User: A glutamate near the target's C-terminus meets the starting antibody through a salt bridge, backbone hydrogen bonds and packing. The target is a WYL domain-containing protein from Planctomycetia, possibly just one domain.

Target: MTIEFWPRRRKPRAAPKPKPRRQRRPKLPIRAGQAHQKLSQAIICGDHELASWLDLVVKQDLVIGPPDAVKDLRERLDAVMEPLPA

Starting Fv: VH: QVQLVQSGAEVKKPGASVKVSCKASGYTSTSGAMHWVRQAPGQGLEWMGTILPVFDTTNYAQKFQGRVSMTRDTSTSTVYMELSSLRYEDTAVYYCARQELGRRKKKKEPSYMAFAYWGQGTLVTVSS VL: QSVLTQPASVSGSPGQSITISCTGTSSDIGNSKYVSWYQQHPGKAPKLMIYEVSKRPSGVSSRFSGSKSGNTASLTISGLQAEDEADYYCFSPANNNNHVFGGGTKLTVL

Predicted starting complex, target first:
């Protein structure tokens, strides 16, 4: 299985300038539940830069929480992210 | 290589619902981001929404909010799109398309790719 | 609703180069690094030709190239061949949480 990114929330947001939609890296260390939520939202909304940064945060063990929750997050992230074809 | 196989053509009456399936198979058939895109006869492509099955997360186009539901069955590597309150203008070919994400081995970062794999399409005809 | 604008049709002769434009706003094209292009022959599913503005998937001819300037993305096809006759769509995931396709361009090879 392979995955491509999808954008975050779009146009009807009546938000000011576009930069906020991919903004605000969360403070570290990040809780597992918050990481799960932000990572899945970044992926589905196409915020590639935030998703890449969160992927790195998870891979470098900068997530805190119950060990089972941290492990579950890693497993889900690994299932979503596959090696690209050559 | 990934293959996406969709359920067969359907004929529905206005007001009914339709549920189209998309089964992923092949070398890396695990779930990821799956999109639904439709194309009315003689018209262009229209994005309907996305499901990220591993996280059970959906994002629907505003036009379809309230009428579309995307679900998954991870045990069969299948996603579903259900469109309710069908109208004549919903007559279209409905495609599932897989968004690939990957980590470049050297940098271990996700790469963003568009729709590399498409199902064969499912014609839904809404007719009285 | 946000719409990516493409010309309805373009044409060229075999061996020539043509460019198909895709124009949006800063939020859907200008600031996006993830514009992609799709080729669709009649009766078939679309095929990915360009991703991340200018990258080609394995198996796509180097005759296809992509670029972006300001709020306009461009698909250029060099050395036109008869089999390039198809519909072409641009796509951008950066349109305010709403994915959009361009309206499509019919390429005719004369």
């Amino acid at each position: 299985m392979t995955i491509e990114f999808w954008p975050r929330r779009r146009k009807p947001r009546a938000a000011p300038k576009p930069k906020p939609r991919r903004q605000r890296r969360p403070k570290l260390p990040i809780r597992a539940g918050q990481a799960h939520q932000k990572l899945s939202q970044a992926i589905i909304c196409g915020d590639h830069e935030l998703a890449s940064w969160l992927d790195l945060v998870v891979k470098q063990d900068l997530v805190i929480g119950p060990p089972d929750a941290v492990k579950d997050l890693r497993e889900r992230l690994d299932a979503v992210m596959e090696p690209l074809p050559a | 290589q990934v293959q996406l196989v969709q359920s067969g053509a359907e004929v529905k009456k206005p007001g009914a619902s339709v549920k189209v399936s998309c089964k992923a198979s092949g070398y890396t058939s695990t779930s990821g981001a799956m999109h639904w895109v439709r194309q009315a006869p003689g018209q262009g492509l229209e994005w309907m929404g996305t499901i990220l099955p591993v996280f059970d997360t959906t994002n629907y186009a505003q036009k379809f909010q309230g009428r579309v539901s995307m679900t998954r069955d991870t045990s069969t590597s299948t996603v579903y799109m259900e469109l309710s309150s069908l109208r004549y203008e919903d007559t279209a070919v409905y495609y599932c398309a897989r968004q690939e994400l990957g980590r470049r081995k050297k940098k271990k970062e996700p790469s963003y790719m568009a729709f590399a794999y498409w199902g064969q399409g499912t014609l839904v005809t809404v007719s009285s | 609703q946000s719409v990516l604008t493409q010309p309805a049709s373009v044409s060229g002769s075999p061996g020539q180069s043509i460019t198909i434009s895709c124009t949006g706003t800063s939020s859907d094209i200008g600031n996006s690094k993830y514009v992609s292009w799709y080729q669709q022959h009649p009766g078939k599913a679309p095929k990915l030709m360009i991703y991340e503005v200018s990258k080609r998937p394995s198996g796509v001819s180097s005759r296809f190239s992509g670029s972006k300037s300001g709020n306009t993305a461009s698909l250029t096809i060099s050395g036109l061949q008869a089999e390039d006759e198809a519909d072409y769509y641009c796509f951008s995931p950066a349109n305010n949480n709403n994915h959009v396709f361009g309206g499509g361009t019919k390429l005719t090879v004369l």

How should I read the mutants?

Expert: All structures and effects on binding here come from computation, not measurement. H: and L: mark the heavy and light chains, target residues have no prefix, and numbering is sequential along each chain. That glutamate is E82.

User: What about H:Q99→K, L:A94→E and L:N98→Q? H:Q99 rests on F5, L:A94 grazes P7, and L:N98 has no steady contact.

Expert: Together they are predicted to weaken binding greatly. No reliable pose emerges, so the contacts cannot explain the loss.

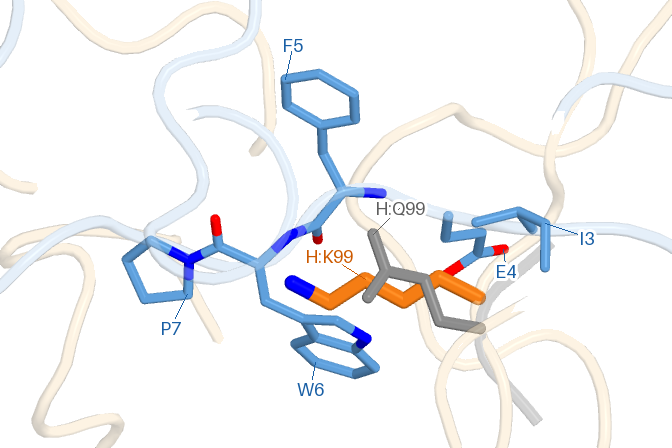
H:Q99→K overlaid on the earlier pose near F5, with the old side chain gray, the new one orange and target residues blue. Each close-up shows one of several predicted models, with close polar atoms joined by dashes; the discussion ignores those that don't recur across predictions.

User: And H:T28→I, H:L52→F and H:L101→I? H:T28 touches E82, both leucines meet I43 and V80, H:L52 also reaches S40, and H:L101 pairs backbones with E82.

Expert: This mutant is also predicted to weaken binding sharply, and its placement is uncertain. Reshaping both leucines may spoil the hydrophobic fit, but no mutation can be singled out.

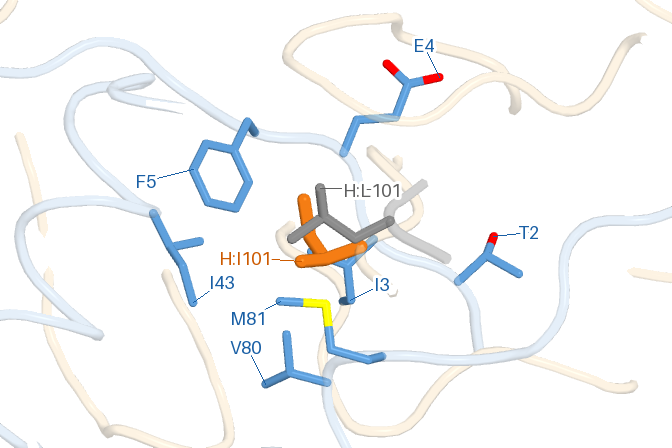
H:L101→I overlaid on the earlier pose near I43 and V80.

User: H:R103 forms salt bridges with D55 and D78 and touches M81 and E82, H:Y112 lies against H48, and H:G32 has no steady partner. What do H:G32→L, H:R103→K and H:Y112→D do?

Expert: They are predicted to weaken binding severely, leaving no trustworthy pose. Lysine may bridge two aspartates less well than arginine, and aspartate lacks a ring for H48.

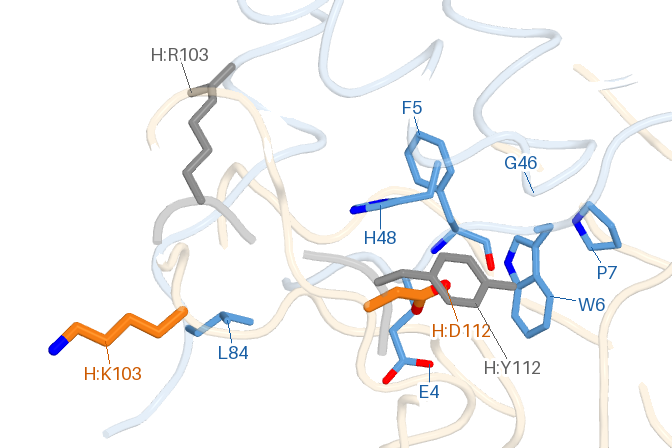
H:R103→K and H:Y112→D overlaid on the earlier pose near G46, H48 and L84.

User: H:T57 sits against I44. How does H:T57→V fare?

Expert: It is predicted to weaken binding. The pose is unresolved, but valine essentially swaps threonine's hydroxyl for a methyl, so that hydroxyl may matter.

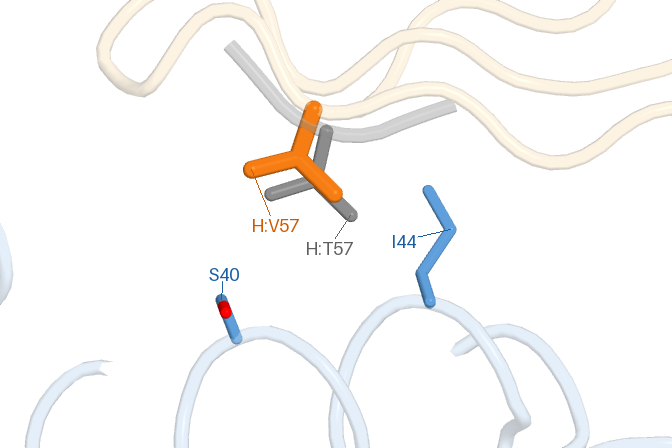
H:T57→V overlaid on the earlier pose beside S40 and I44.

User: What of H:F55→L with L:S27→N? The phenylalanine covers S40, R76 and V80, while the serine has no lasting contact.

Expert: The pair is predicted to weaken binding greatly, without a dependable pose. Losing the broad ring is the likelier cause, though it is not isolated.

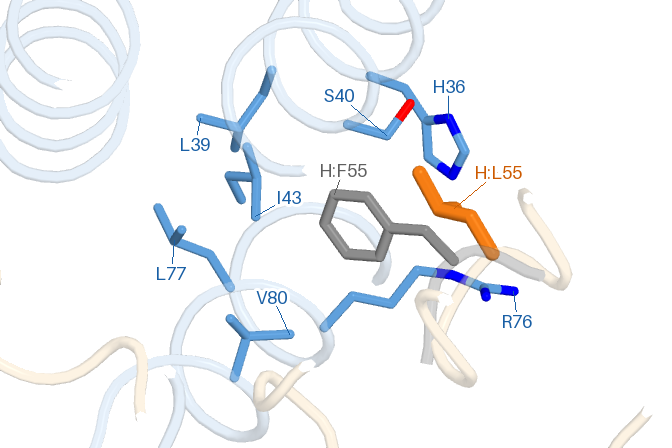
H:F55→L overlaid on the earlier pose among S40, R76 and V80.

User: And H:L101→F alone, at the leucine touching I43, V80 and E82?

Expert: Predicted binding is essentially unchanged, so the starting design stays. The ring keeps I43 and V80 and adds M81, but the pose shifts, and H:L101 and H:R103 lose their backbone bonds to E82. Gains and losses may cancel.

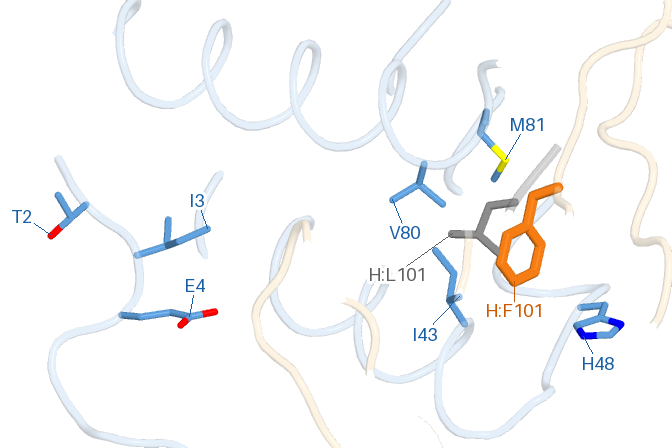
H:L101→F beside I43, V80 and M81.

User: H:E100, in CDR-H3, makes no steady contact. What does H:E100→K do?

Expert: It is predicted to strengthen binding and becomes the best design so far. The lysine forms a salt bridge with E82, and in the shifted pose H:N59 bonds to the backbone of I44. Replacing a negative charge with a positive one probably suits this acidic spot.

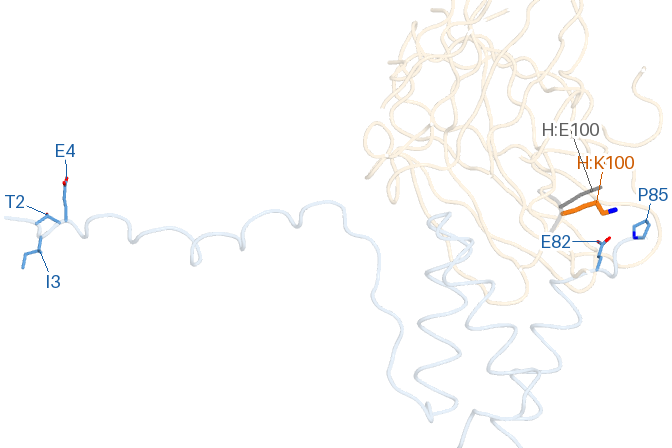
H:E100→K near E82 and P85.

User: On that background, what about H:Y112→F and L:N31→S? The tyrosine contacts H48, and the asparagine nothing consistently.

Expert: These are predicted to strengthen binding further, and both carry forward. The pose adjusts, with H:F112 reaching H48, A51, S52 and M81, while L:S31 stays unengaged. Without a hydroxyl, the ring may settle more easily against this partly nonpolar surface.

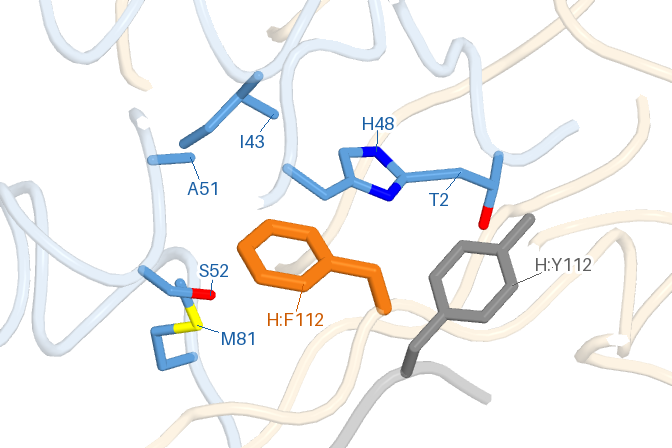
H:Y112→F among H48, A51, S52 and M81.

User: H:K108 now makes a backbone hydrogen bond to K59. What if H:K108→G accompanies H:F112→Y, at the ring just described?

Expert: That combination is predicted to weaken binding and is dropped. Tyrosine only brushes H48, glycine only brushes L56, and H:P110 slips off D55 and M81. This fits a preference for phenylalanine, though the glycine could contribute.

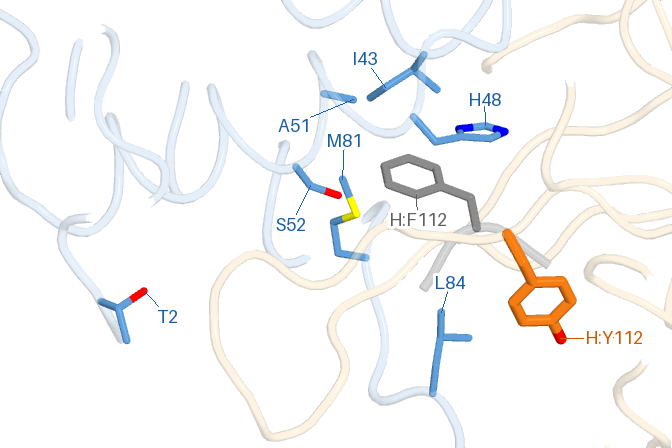
H:F112→Y near H48, A51, S52 and M81.

User: How about H:T50→G, H:P110→L and H:A114→E? H:T50 touches I44, H:P110 meets S52, D55 and M81, and H:A114 has no regular partner.

Expert: The trio is predicted to strengthen binding, giving a new best design so far. H:L110 keeps proline's contacts, adds A51 and makes a backbone hydrogen bond to S52, plausibly because leucine has the amide hydrogen proline lacks. H:G50 barely meets I44, but may make room as the pose shifts and H:H35 and H:L52 close onto it. H:E114 just skims G46. The three share the credit.

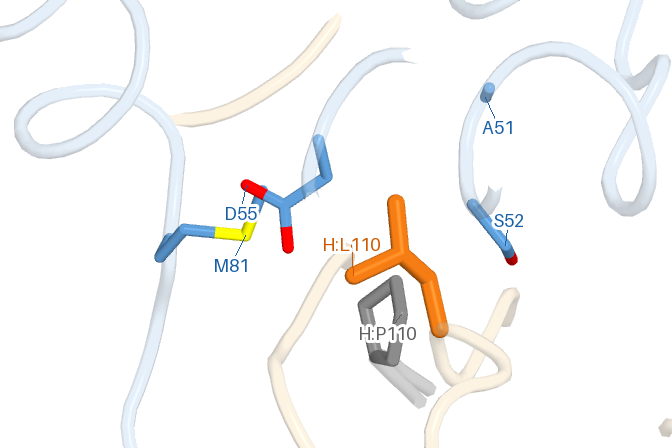
H:P110→L against A51, S52, D55 and M81.

User: H:S31 lightly touches A79, V80 and E82, and H:E109 grazes H48 and S52. What follows from H:S31→K and H:E109→G?

Expert: No clear change in binding is predicted, and neither is kept. H:K31 bonds to the backbone of A79 and leans on E82, while H:G109 skims S52. Perhaps offsetting that, H:H35 and H:L52 leave I44, and H:F55 loses a backbone bond to H36.

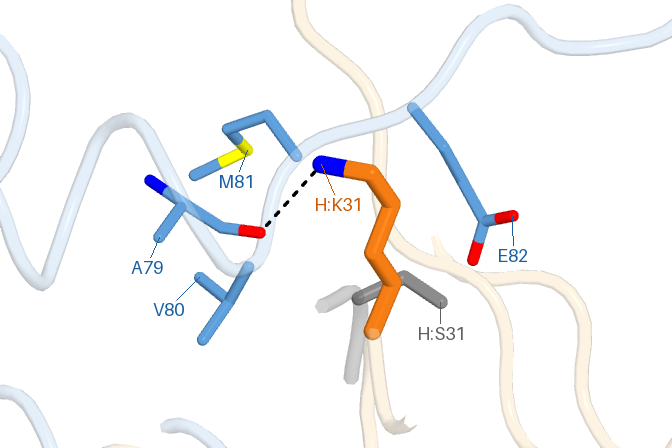
H:S31→K beside A79, V80, M81 and E82.

User: And H:S31→K with H:Q99→E, where the glutamine now hydrogen-bonds to the backbone of I43?

Expert: Predicted binding holds level, so the best design so far stands. H:K31 bonds to the backbones of A79 and M81. H:E99, unable to donate glutamine's hydrogen bond, merely grazes H48, and the same I44 and H36 contacts disappear.

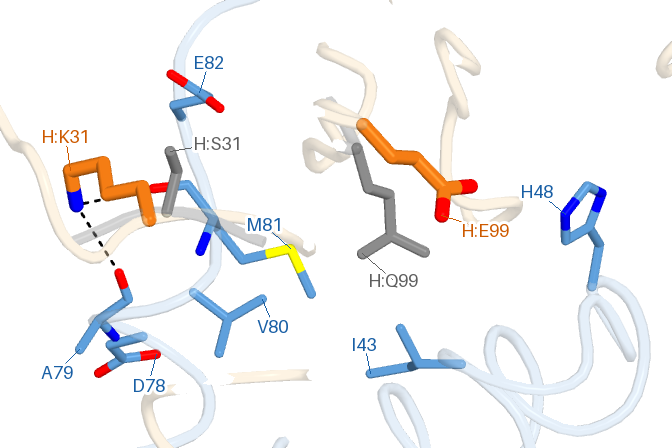
H:S31→K and H:Q99→E with I43, H48, A79, M81 and E82.

User: What about H:S31→K with H:K108→G and H:M113→E? H:K108 currently rests on L56, and H:M113 has no stable contact.

Expert: This too leaves predicted binding about the same and is set aside. H:K31 lies along V80 to P83, H:G108 barely reaches S52 and L56, and H:E113 stays unengaged. Each H:K31 mutant seems to trade I44 and H36 contacts for others near E82.

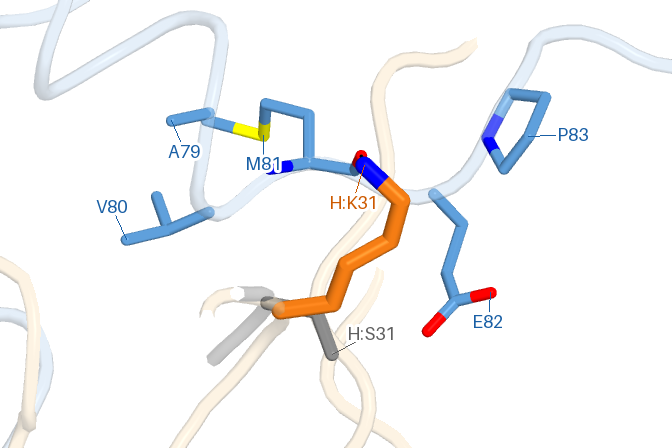
H:S31→K along V80, M81, E82 and P83.

User: H:G32 grazes E82, H:T57 now hydrogen-bonds to S40, and H:L101 meets I43, V80, M81 and E82. What do H:G32→Y, H:T57→S and H:L101→I do?

Expert: They are predicted to make little difference to binding and are not adopted. H:Y32 covers V80 and E82, while H:I101 loses V80 but keeps its other partners. H:S57 preserves the S40 bond, supporting the idea that valine lacked a useful hydroxyl.

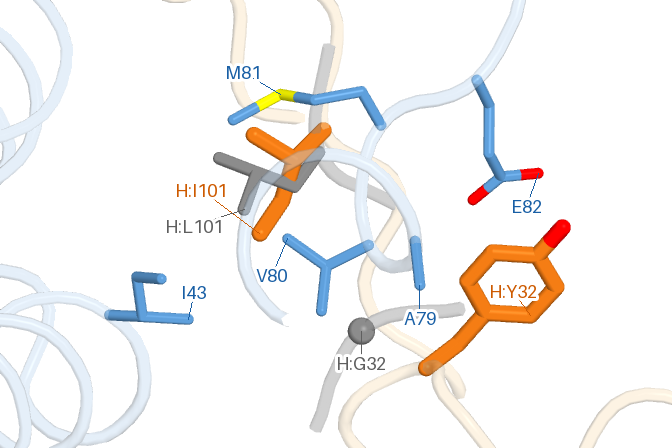
H:L101→I and H:G32→Y near I43, V80, M81 and E82.

User: And H:T58→G, H:F112→Y and L:Y34→Q? H:T58 makes a backbone bond to Q41, H:F112 touches I43, G46, H48 and A51, and L:Y34 touches H48.

Expert: The mutant is predicted to weaken binding. L:Q34 still meets H48, but H:Y112 retains only that residue, and both H:G58 and H:N59 lose their Q41 bonds. Tyrosine again appears to fit less well, although the other mutations may share the cost.

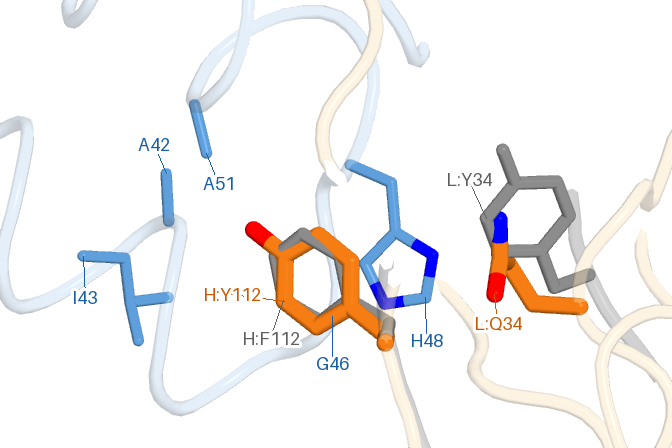
H:F112→Y and L:Y34→Q near I43, G46, H48 and A51.

User: Which design is best overall?

Expert: The one carrying H:T50→G, H:E100→K, H:P110→L, H:Y112→F, H:A114→E and L:N31→S. Together these are predicted to strengthen binding greatly over the start, with a confidently modelled interface.

Final Fv: VH: QVQLVQSGAEVKKPGASVKVSCKASGYTSTSGAMHWVRQAPGQGLEWMGGILPVFDTTNYAQKFQGRVSMTRDTSTSTVYMELSSLRYEDTAVYYCARQKLGRRKKKKELSFMEFAYWGQGTLVTVSS VL: QSVLTQPASVSGSPGQSITISCTGTSSDIGSSKYVSWYQQHPGKAPKLMIYEVSKRPSGVSSRFSGSKSGNTASLTISGLQAEDEADYYCFSPANNNNHVFGGGTKLTVL

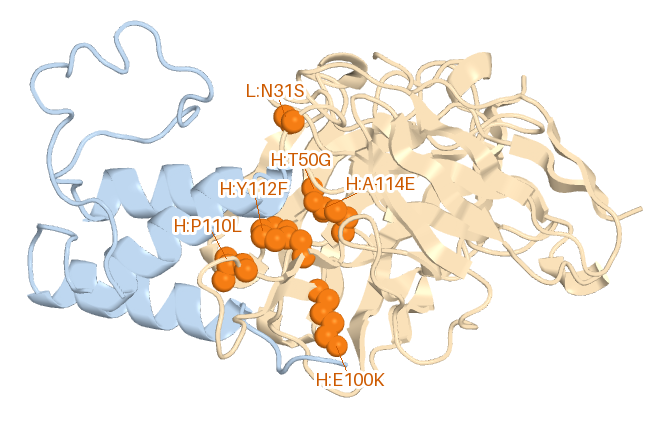
The whole final complex, with the target pale blue, the binder pale orange and side chains differing from the start as orange spheres.

User: What does this target want from a binder?

Expert: The predictions favor positive charges facing its acidic residues: H:R98 and H:K100 by E82, and H:R103 by D55 and D78. They favor hydrophobic side chains on its helices: H:L52 on I43 and I44, H:F55 by R76 and V80, H:L101 on I43, V80 and M81, H:L110 by A51 and M81, and phenylalanine at H:112 by H48. A small hydroxyl-bearing residue at H:57 suits S40, while H:T58 and H:N59 engage Q41.

They argue against valine at H:57 and, less directly, against tyrosine at H:112 or shrinking H:F55 or H:R103, since those mutations came with others. Extra contacts near E82 bring no predicted gain when the hold on I44 loosens.